User: The target is a bacterial replication protein: MAKKLPPAKDWKSREIKDWNSHTFFAYLCDAHRQRRGIDYFSAKGIKIDVSMIKRMYDEFGKEETKMFIDECLKQYRGSAQFKVATFWFMSTYMKAQVMPDVQLAMQRQKQIAVEQDDMDDIEF
The starting minibinder is: NEEDDELTPEEWIELYIEIIIEIIREIRELLQRIENSGTITEEDIRELIALLKALMFSLIELERAQ

Here is the predicted structure of the unmutated complex.
Amino acid sequence: MAKKLPPAKDWKSREIKDWNSHTFFAYLCDAHRQRRGIDYFSAKGIKIDVSMIKRMYDEFGKEETKMFIDECLKQYRGSAQFKVATFWFMSTYMKAQVMPDVQLAMQRQKQIAVEQDDMDDIEF
Amino acid sequence: NEEDDELTPEEWIELYIEIIIEIIREIRELLQRIENSGTITEEDIRELIALLKALMFSLIELERAQ
């Protein structure tokens, strides 16, 4: 029997494996405001945003999708026309460049964890 | 309870057609400005490249939705 989960929009209270498209959307809105200083606006509607998010985490994974959002917001250089870093902009303009970097970063995190285990076993 | 938030194949096709039309409009406006000014700036080149990459991606996604 599945355990009861916190509300889907409460991303802080859910582990990433339990995030759904609405959890990711709530995260995106909070991260965008924190990083960009303005509220997120769903230029093509929330249903499109959540559907594109779901397609991405179904294809690449939820941890990868969260890191993708984080990296896109870090790299985003707004313009007069694209002041909001929308998910459709991320998916259309940034995915081909950013997702490989995300996958490399995840591989580095796994390698660092292995190296820390090895170093902890070494006496000086 | 998660609602059914998935787009149908037809809705995906419609979405990418709208995106493609918008990108083409952006390209047309950029080319018109360049033609009117008679100059191409480094920023114009970067913007055109970004628009063309977005167009190629959107065309691939449209074909995939078929």

Expert: All structures and effects on binding here are computed estimates, untested by experiment.

User: Weaker or stronger: the binder with E2->Y in a loop and E61->K in helix 2?

Expert: Weaker, by prediction, so the starting design stays the baseline. Neither version docks convincingly, so contacts cannot explain the drop.

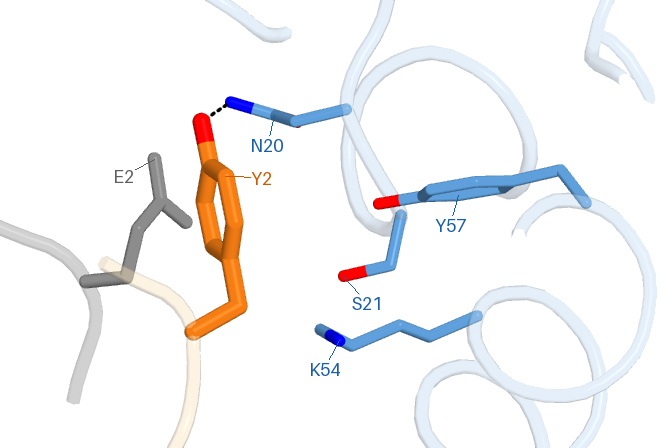
E2->Y near target N20, K54 and Y57, with the old binder overlaid on the new pose (old side chain gray, new orange, target blue). Here and below, any dashes link polar atoms that lie close in one sampled model; the discussion ignores those that don't recur across predictions.

User: How do D5->Q in the loop and I23->P in helix 1 alter the interaction?

Expert: The predicted interaction is diminished, and both are dropped. Proline can disrupt a helix, but neither pose is reliable enough to confirm a cause.

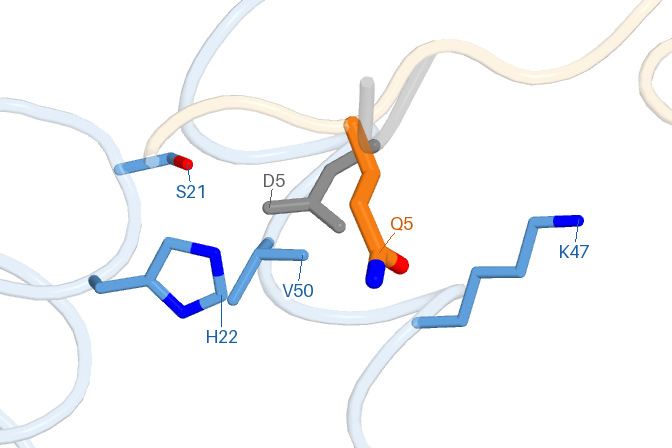
D5->Q near target H22, K47 and V50.

User: Do E6->A in the loop and E11->R in helix 1 weaken or strengthen the grip?

Expert: Neither, the modeled grip is essentially unchanged. Making the binder less acidic here leaves its placement uncertain, and the baseline stands.

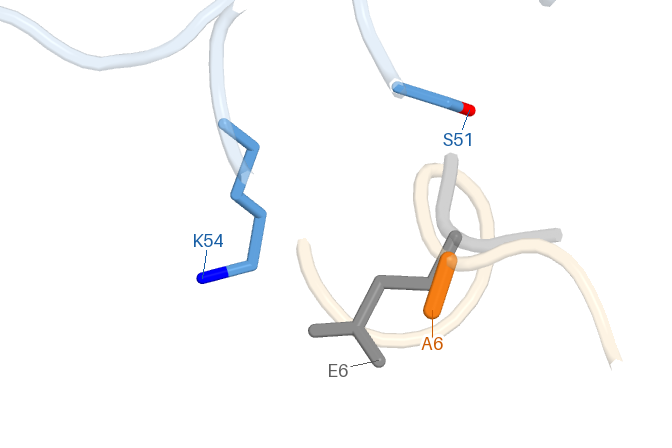
E6->A near target S51 and K54.

User: Should E22->D in helix 1 be avoided?

Expert: Not necessarily; it's predicted to be neutral. Shortening the acid yields no dependable pose either, so E22 stays.

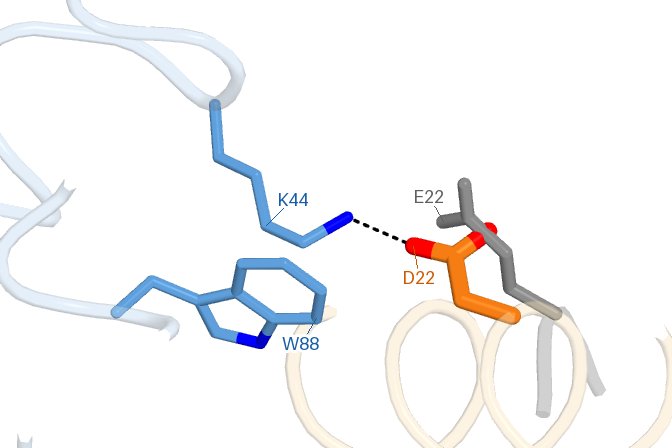
E22->D near target K44 and W88.

User: Weaker or stronger with I19->Q in helix 1?

Expert: Much stronger in the prediction, and this becomes the baseline. The binder now has a credible pose, with Q19 lying against target W88 and T92 and hydrogen bonding to T92. Unlike isoleucine, glutamine offers an amide to that hydroxyl, which probably helps fix the binder's position.

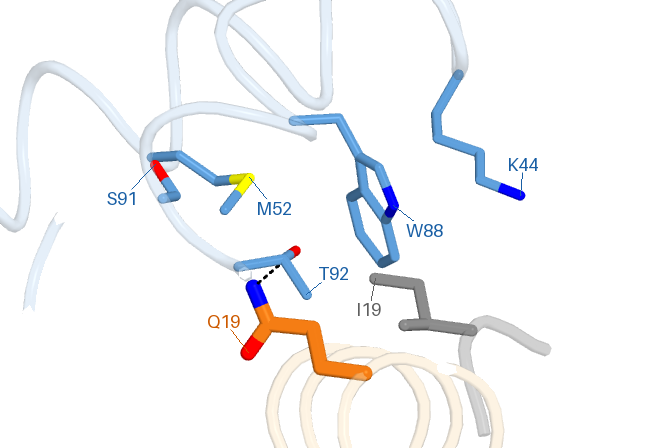
I19->Q near target W88, S91 and T92.

User: What do A54->F and R64->E, both in helix 2, do to the interaction?

Expert: They diminish it in the model and are discarded. Where alanine only grazed the target, F54 presses against its F89, T92 and Y93. However, reversing the charge at binder position 64 removes a salt bridge to target E59, and the pose shifts, costing Q19 its bond to target T92. Bulk or charge could be responsible.

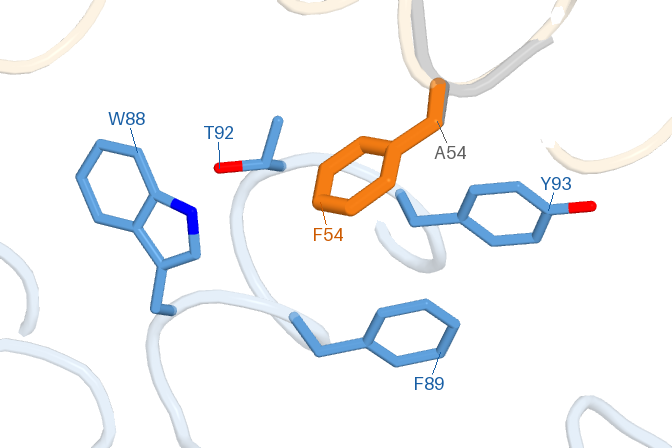
A54->F near target F89, T92 and Y93, with the old binder overlaid on the new pose.

User: Does L51->M in helix 2 loosen or tighten the hold?

Expert: It loosens the predicted hold, so L51 stays. Leucine rests against target Y93, whereas methionine hardly reaches it, and binder D5 loses contact with target V50. The flexible chain seems to fit the ring less well.

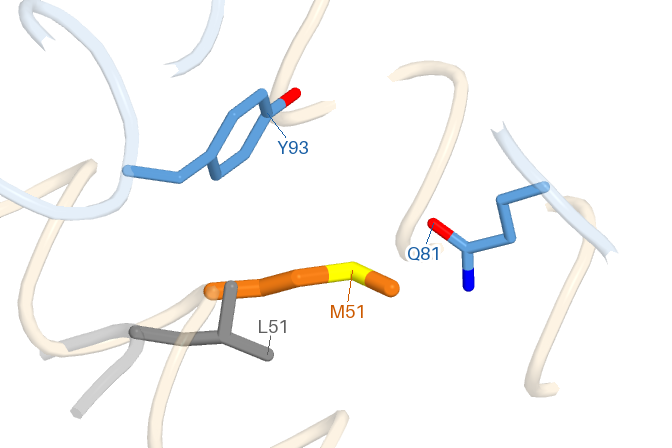
L51->M near target Q81 and Y93.

User: Should I avoid L7->Q in the loop?

Expert: Yes, predicted binding drops sharply, and L7 is retained. Leucine nestles against target K47, I48 and S51, but with glutamine the pose becomes unreliable. This patch, which includes isoleucine and the hydrocarbon stem of lysine, apparently needs a nonpolar partner.

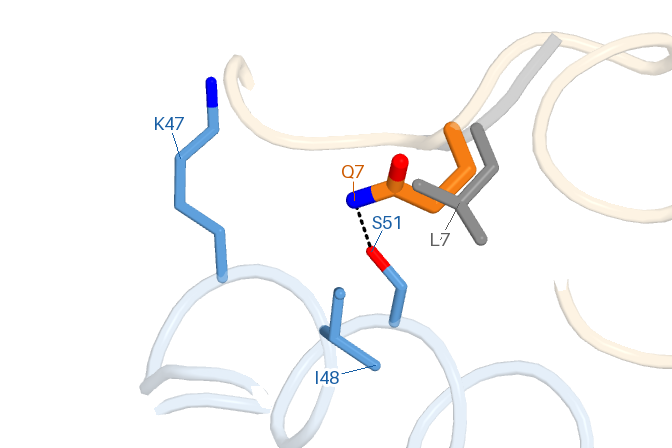
L7->Q near target K47, I48 and S51.

User: Weaker or stronger with E3->D in the loop and F57->D in helix 2?

Expert: Stronger, as modeled, and both join the baseline. Binder position 3 makes no lasting contact either way. F57 sat against target A96, while D57 only brushes K95 and A96. An acid near that lysine may be favorable, though neither substitution can be credited alone.

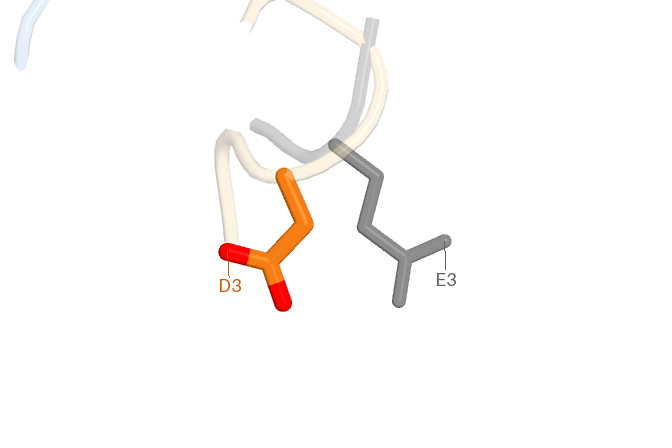
E3->D, with no target residue close enough to draw.

User: How do E2->H in the loop and A54->M in helix 2 change the interaction?

Expert: The computed interaction is greatly diminished, so neither is kept. E2 hydrogen bonded to target N20 and Y57 and lay against K54, but histidine lets go. M54 reaches target Y93, while binder I23 and L51 lose that ring and E61 loses its salt bridge to target K95. Methionine may crowd its neighbors, although the lost loop contacts could matter too.

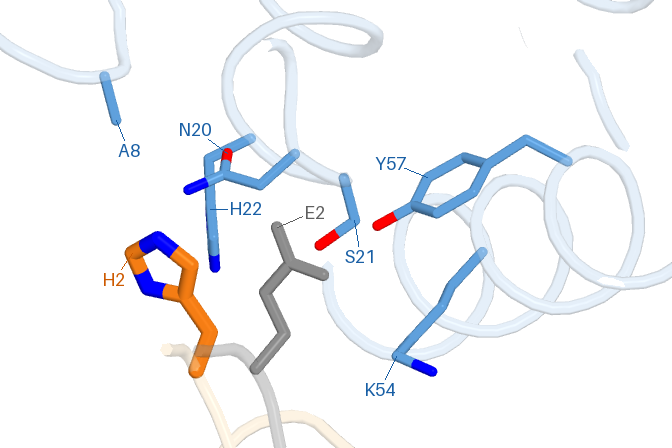
E2->H near target N20, K54 and Y57.

User: Do E6->A in the loop and L51->Y in helix 2 weaken or strengthen the grip?

Expert: Neither, the predicted grip is about the same, and the baseline holds. Alanine gives up a salt bridge to target K54, and Y51 meets target Y93 as leucine did. Binder E22 trades its salt bridge to target K44 and packing on W88 for contact with Y93. Both substitutions look tolerable, unless their effects cancel.

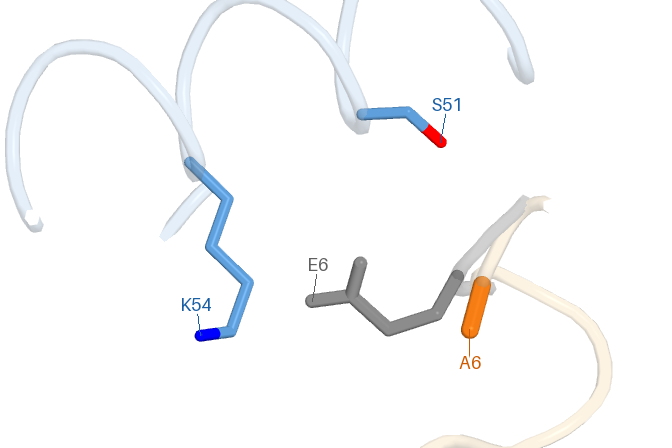
E6->A near target S51 and K54.

User: Should I23->Q in helix 1 with K53->F in helix 2 be avoided?

Expert: Yes, modeled binding falls steeply, and the pair is rejected. I23 packed against target T92 and Y93, while K53 only skimmed target A96. Afterward there is no trustworthy pose. Losing the hydrophobic isoleucine is a plausible cause, but the phenylalanine may contribute.

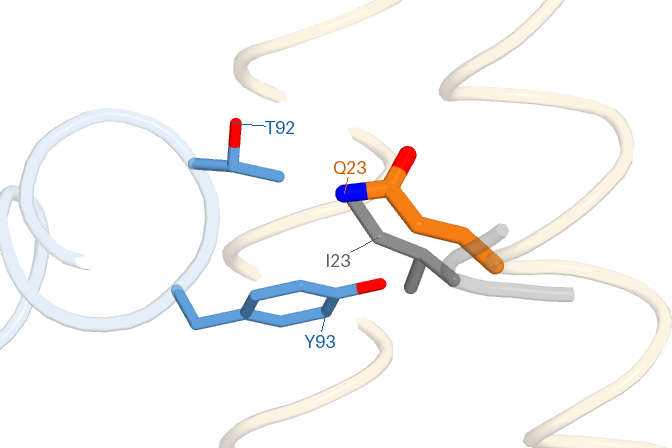
I23->Q near target T92 and Y93.

User: Weaker or stronger with E26->M in helix 1?

Expert: Weaker, by prediction, so E26 remains. Both side chains lie against target Y93, and the contacts leave the difference unexplained.

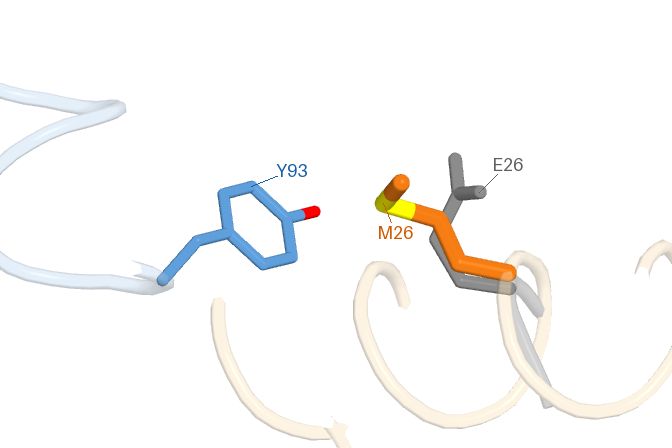
E26->M near target Y93.

User: How do L7->F in the loop and E18->Q in helix 1 affect the interaction?

Expert: They diminish the predicted interaction and are not carried forward. F7 keeps leucine's contacts with target K47 and S51 and adds I48. Q18 stays against target W88 but, being neutral, loses the salt bridge to K44. Either the ring's shape or the missing charge could be the cost.

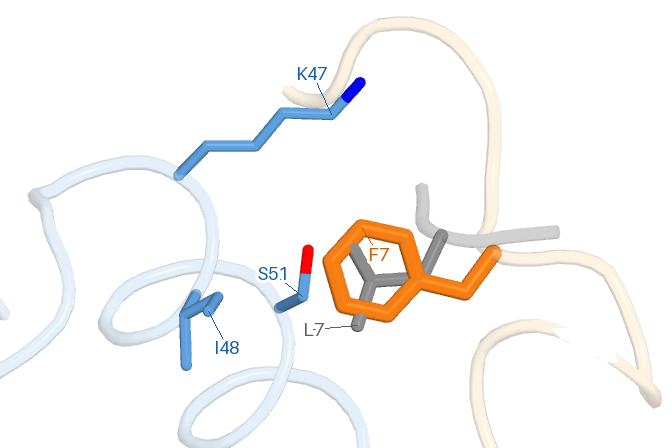
L7->F near target K47, I48 and S51.

User: Does Q19->I, restoring the original residue, weaken or strengthen the grip?

Expert: It greatly weakens the modeled grip, so Q19 stays. Isoleucine scarcely meets target T92, losing the hydrogen bond and the packing on W88. Binder L15 and E18 also leave W88, and Y16 releases target R55. New polar contacts elsewhere do not compensate, suggesting that glutamine organizes this face.

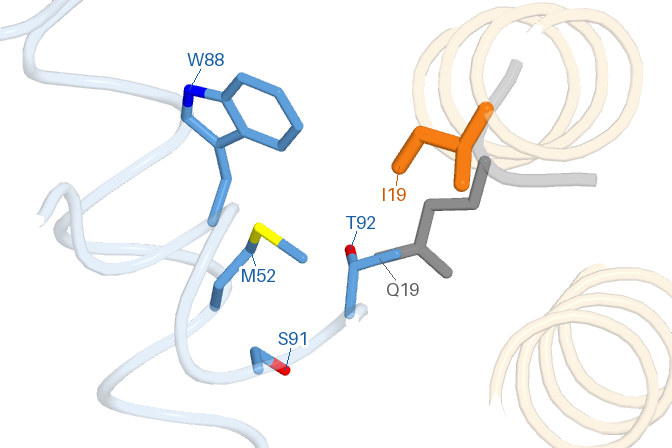
Q19->I near target W88, S91 and T92.

User: Should I avoid E22->L in helix 1 with K53->Y in helix 2?

Expert: Yes, computed binding drops heavily, and the baseline is unchanged. E22 formed a salt bridge with target K44 and hydrogen bonds with W88 and Y93; leucine keeps only the packing on W88. Y53 settles against target A96, but binder L15 and E18 lose target W88, and I23 loses target T92. Removing the polar network may be to blame, though the tyrosine cannot be excluded.

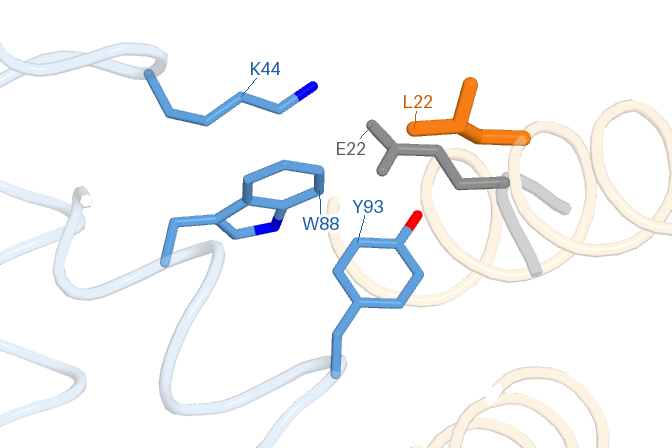
E22->L near target K44, W88 and Y93.

User: Weaker or stronger with L7->I in the loop and D57->A in helix 2?

Expert: Weaker in the prediction, and both are dropped. I7 keeps target K47 but swaps S51 for I48, while A57 loses aspartate's light contact with target K95 and A96. Binder E6 also releases target K54, and L15 leaves target M52. Altered branching or the lost acid could explain it.

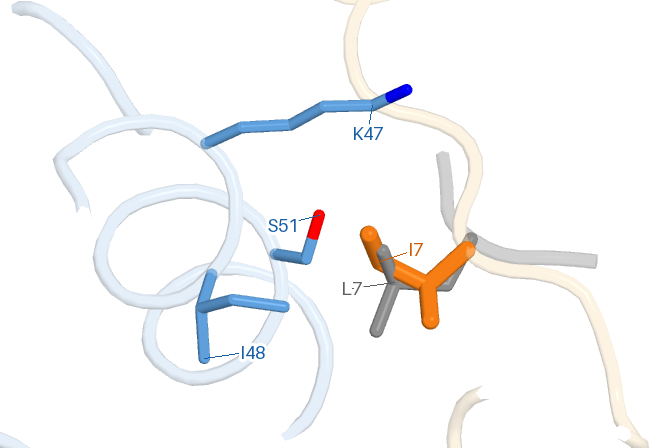
L7->I near target K47, I48 and S51.

User: How do E6->Y in the loop and S58->K in helix 2 alter the interaction?

Expert: The predicted interaction is greatly enhanced, and both enter the baseline. Y6 gives up the salt bridge to target K54 and only grazes the surface. S58 had no stable contact, but the longer K58 hydrogen bonds to target S91, including its backbone, despite the like charge of nearby K95. Binder Q19 gains a bond to S91 too. These bonds may drive the gain, although neither substitution is tested alone.

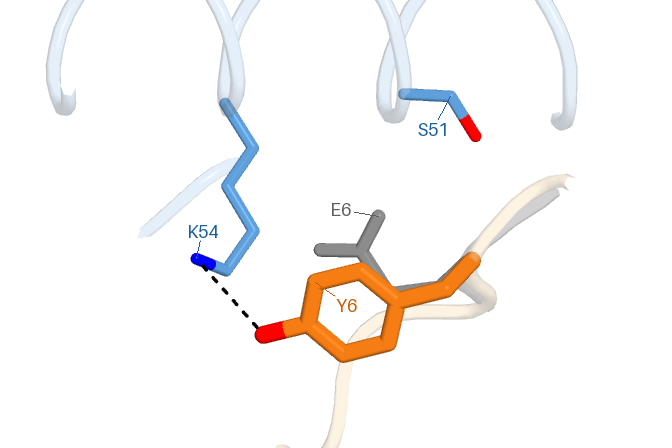
E6->Y near target S51 and K54.

User: Does E18->Y in helix 1 loosen or tighten the hold?

Expert: Neither, the predicted hold is essentially unchanged, so E18 stays. Tyrosine still lies against target W88 but loses the salt bridge to K44, and binder E2 loses its bond to target N20. That salt bridge appears dispensable, at least with an aromatic replacement.

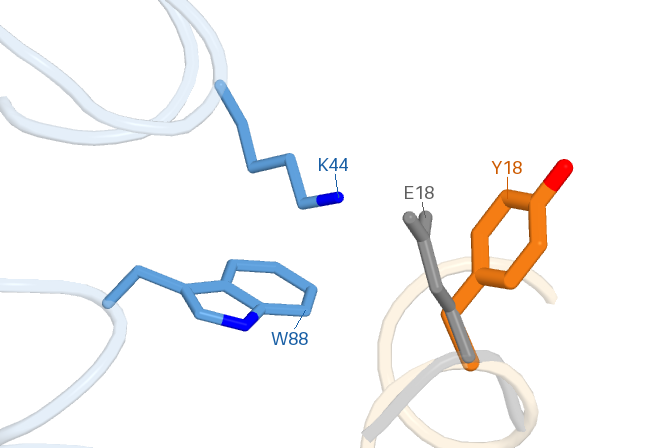
E18->Y near target K44 and W88.

User: Which design is best overall?

Expert: The one carrying E3->D, E6->Y, I19->Q, F57->D and S58->K, which has a confident modeled interface and is predicted to bind far better than the start.

Its sequence is: NEDDDYLTPEEWIELYIEQIIEIIREIRELLQRIENSGTITEEDIRELIALLKALMDKLIELERAQ

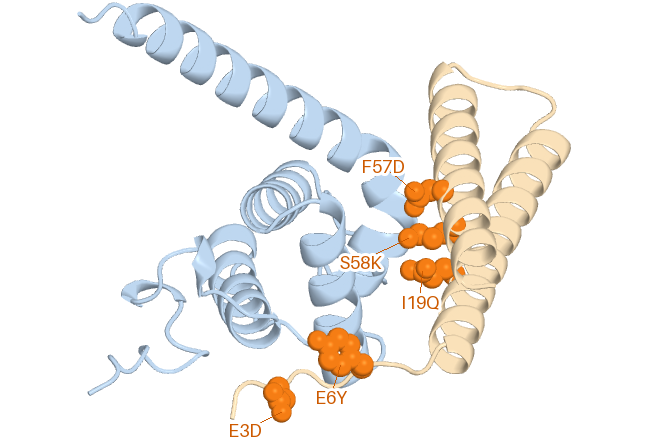
The final complex, with the target pale blue, the binder pale orange and side chains differing from the start as orange spheres.

User: What does this target want from a binder?

Expert: The predictions favor hydrogen bonding surrounded by close packing at target W88, S91, T92 and Y93. The clearest preferences are glutamine at binder position 19, bonding to target S91 and T92, and leucine at 7, against target K47 and S51. Single substitutions also favor L51 and E26 over methionine beside target Y93.

Paired substitutions give less certain support for a hydrophobic residue at binder position 23, glutamate at 22 and lysine at 58. In the final model, binder W12 and L15 cover target M52, and Y16 bonds to target R55. Salt bridges link binder E18 and E22 to target K44, D57 and E61 to target K95, and R64 to target E59.

The predictions disfavor isoleucine at binder position 19 and glutamine at 7. Bulky residues at 54 and aromatics at 53 also warrant caution, though they appear only alongside other substitutions.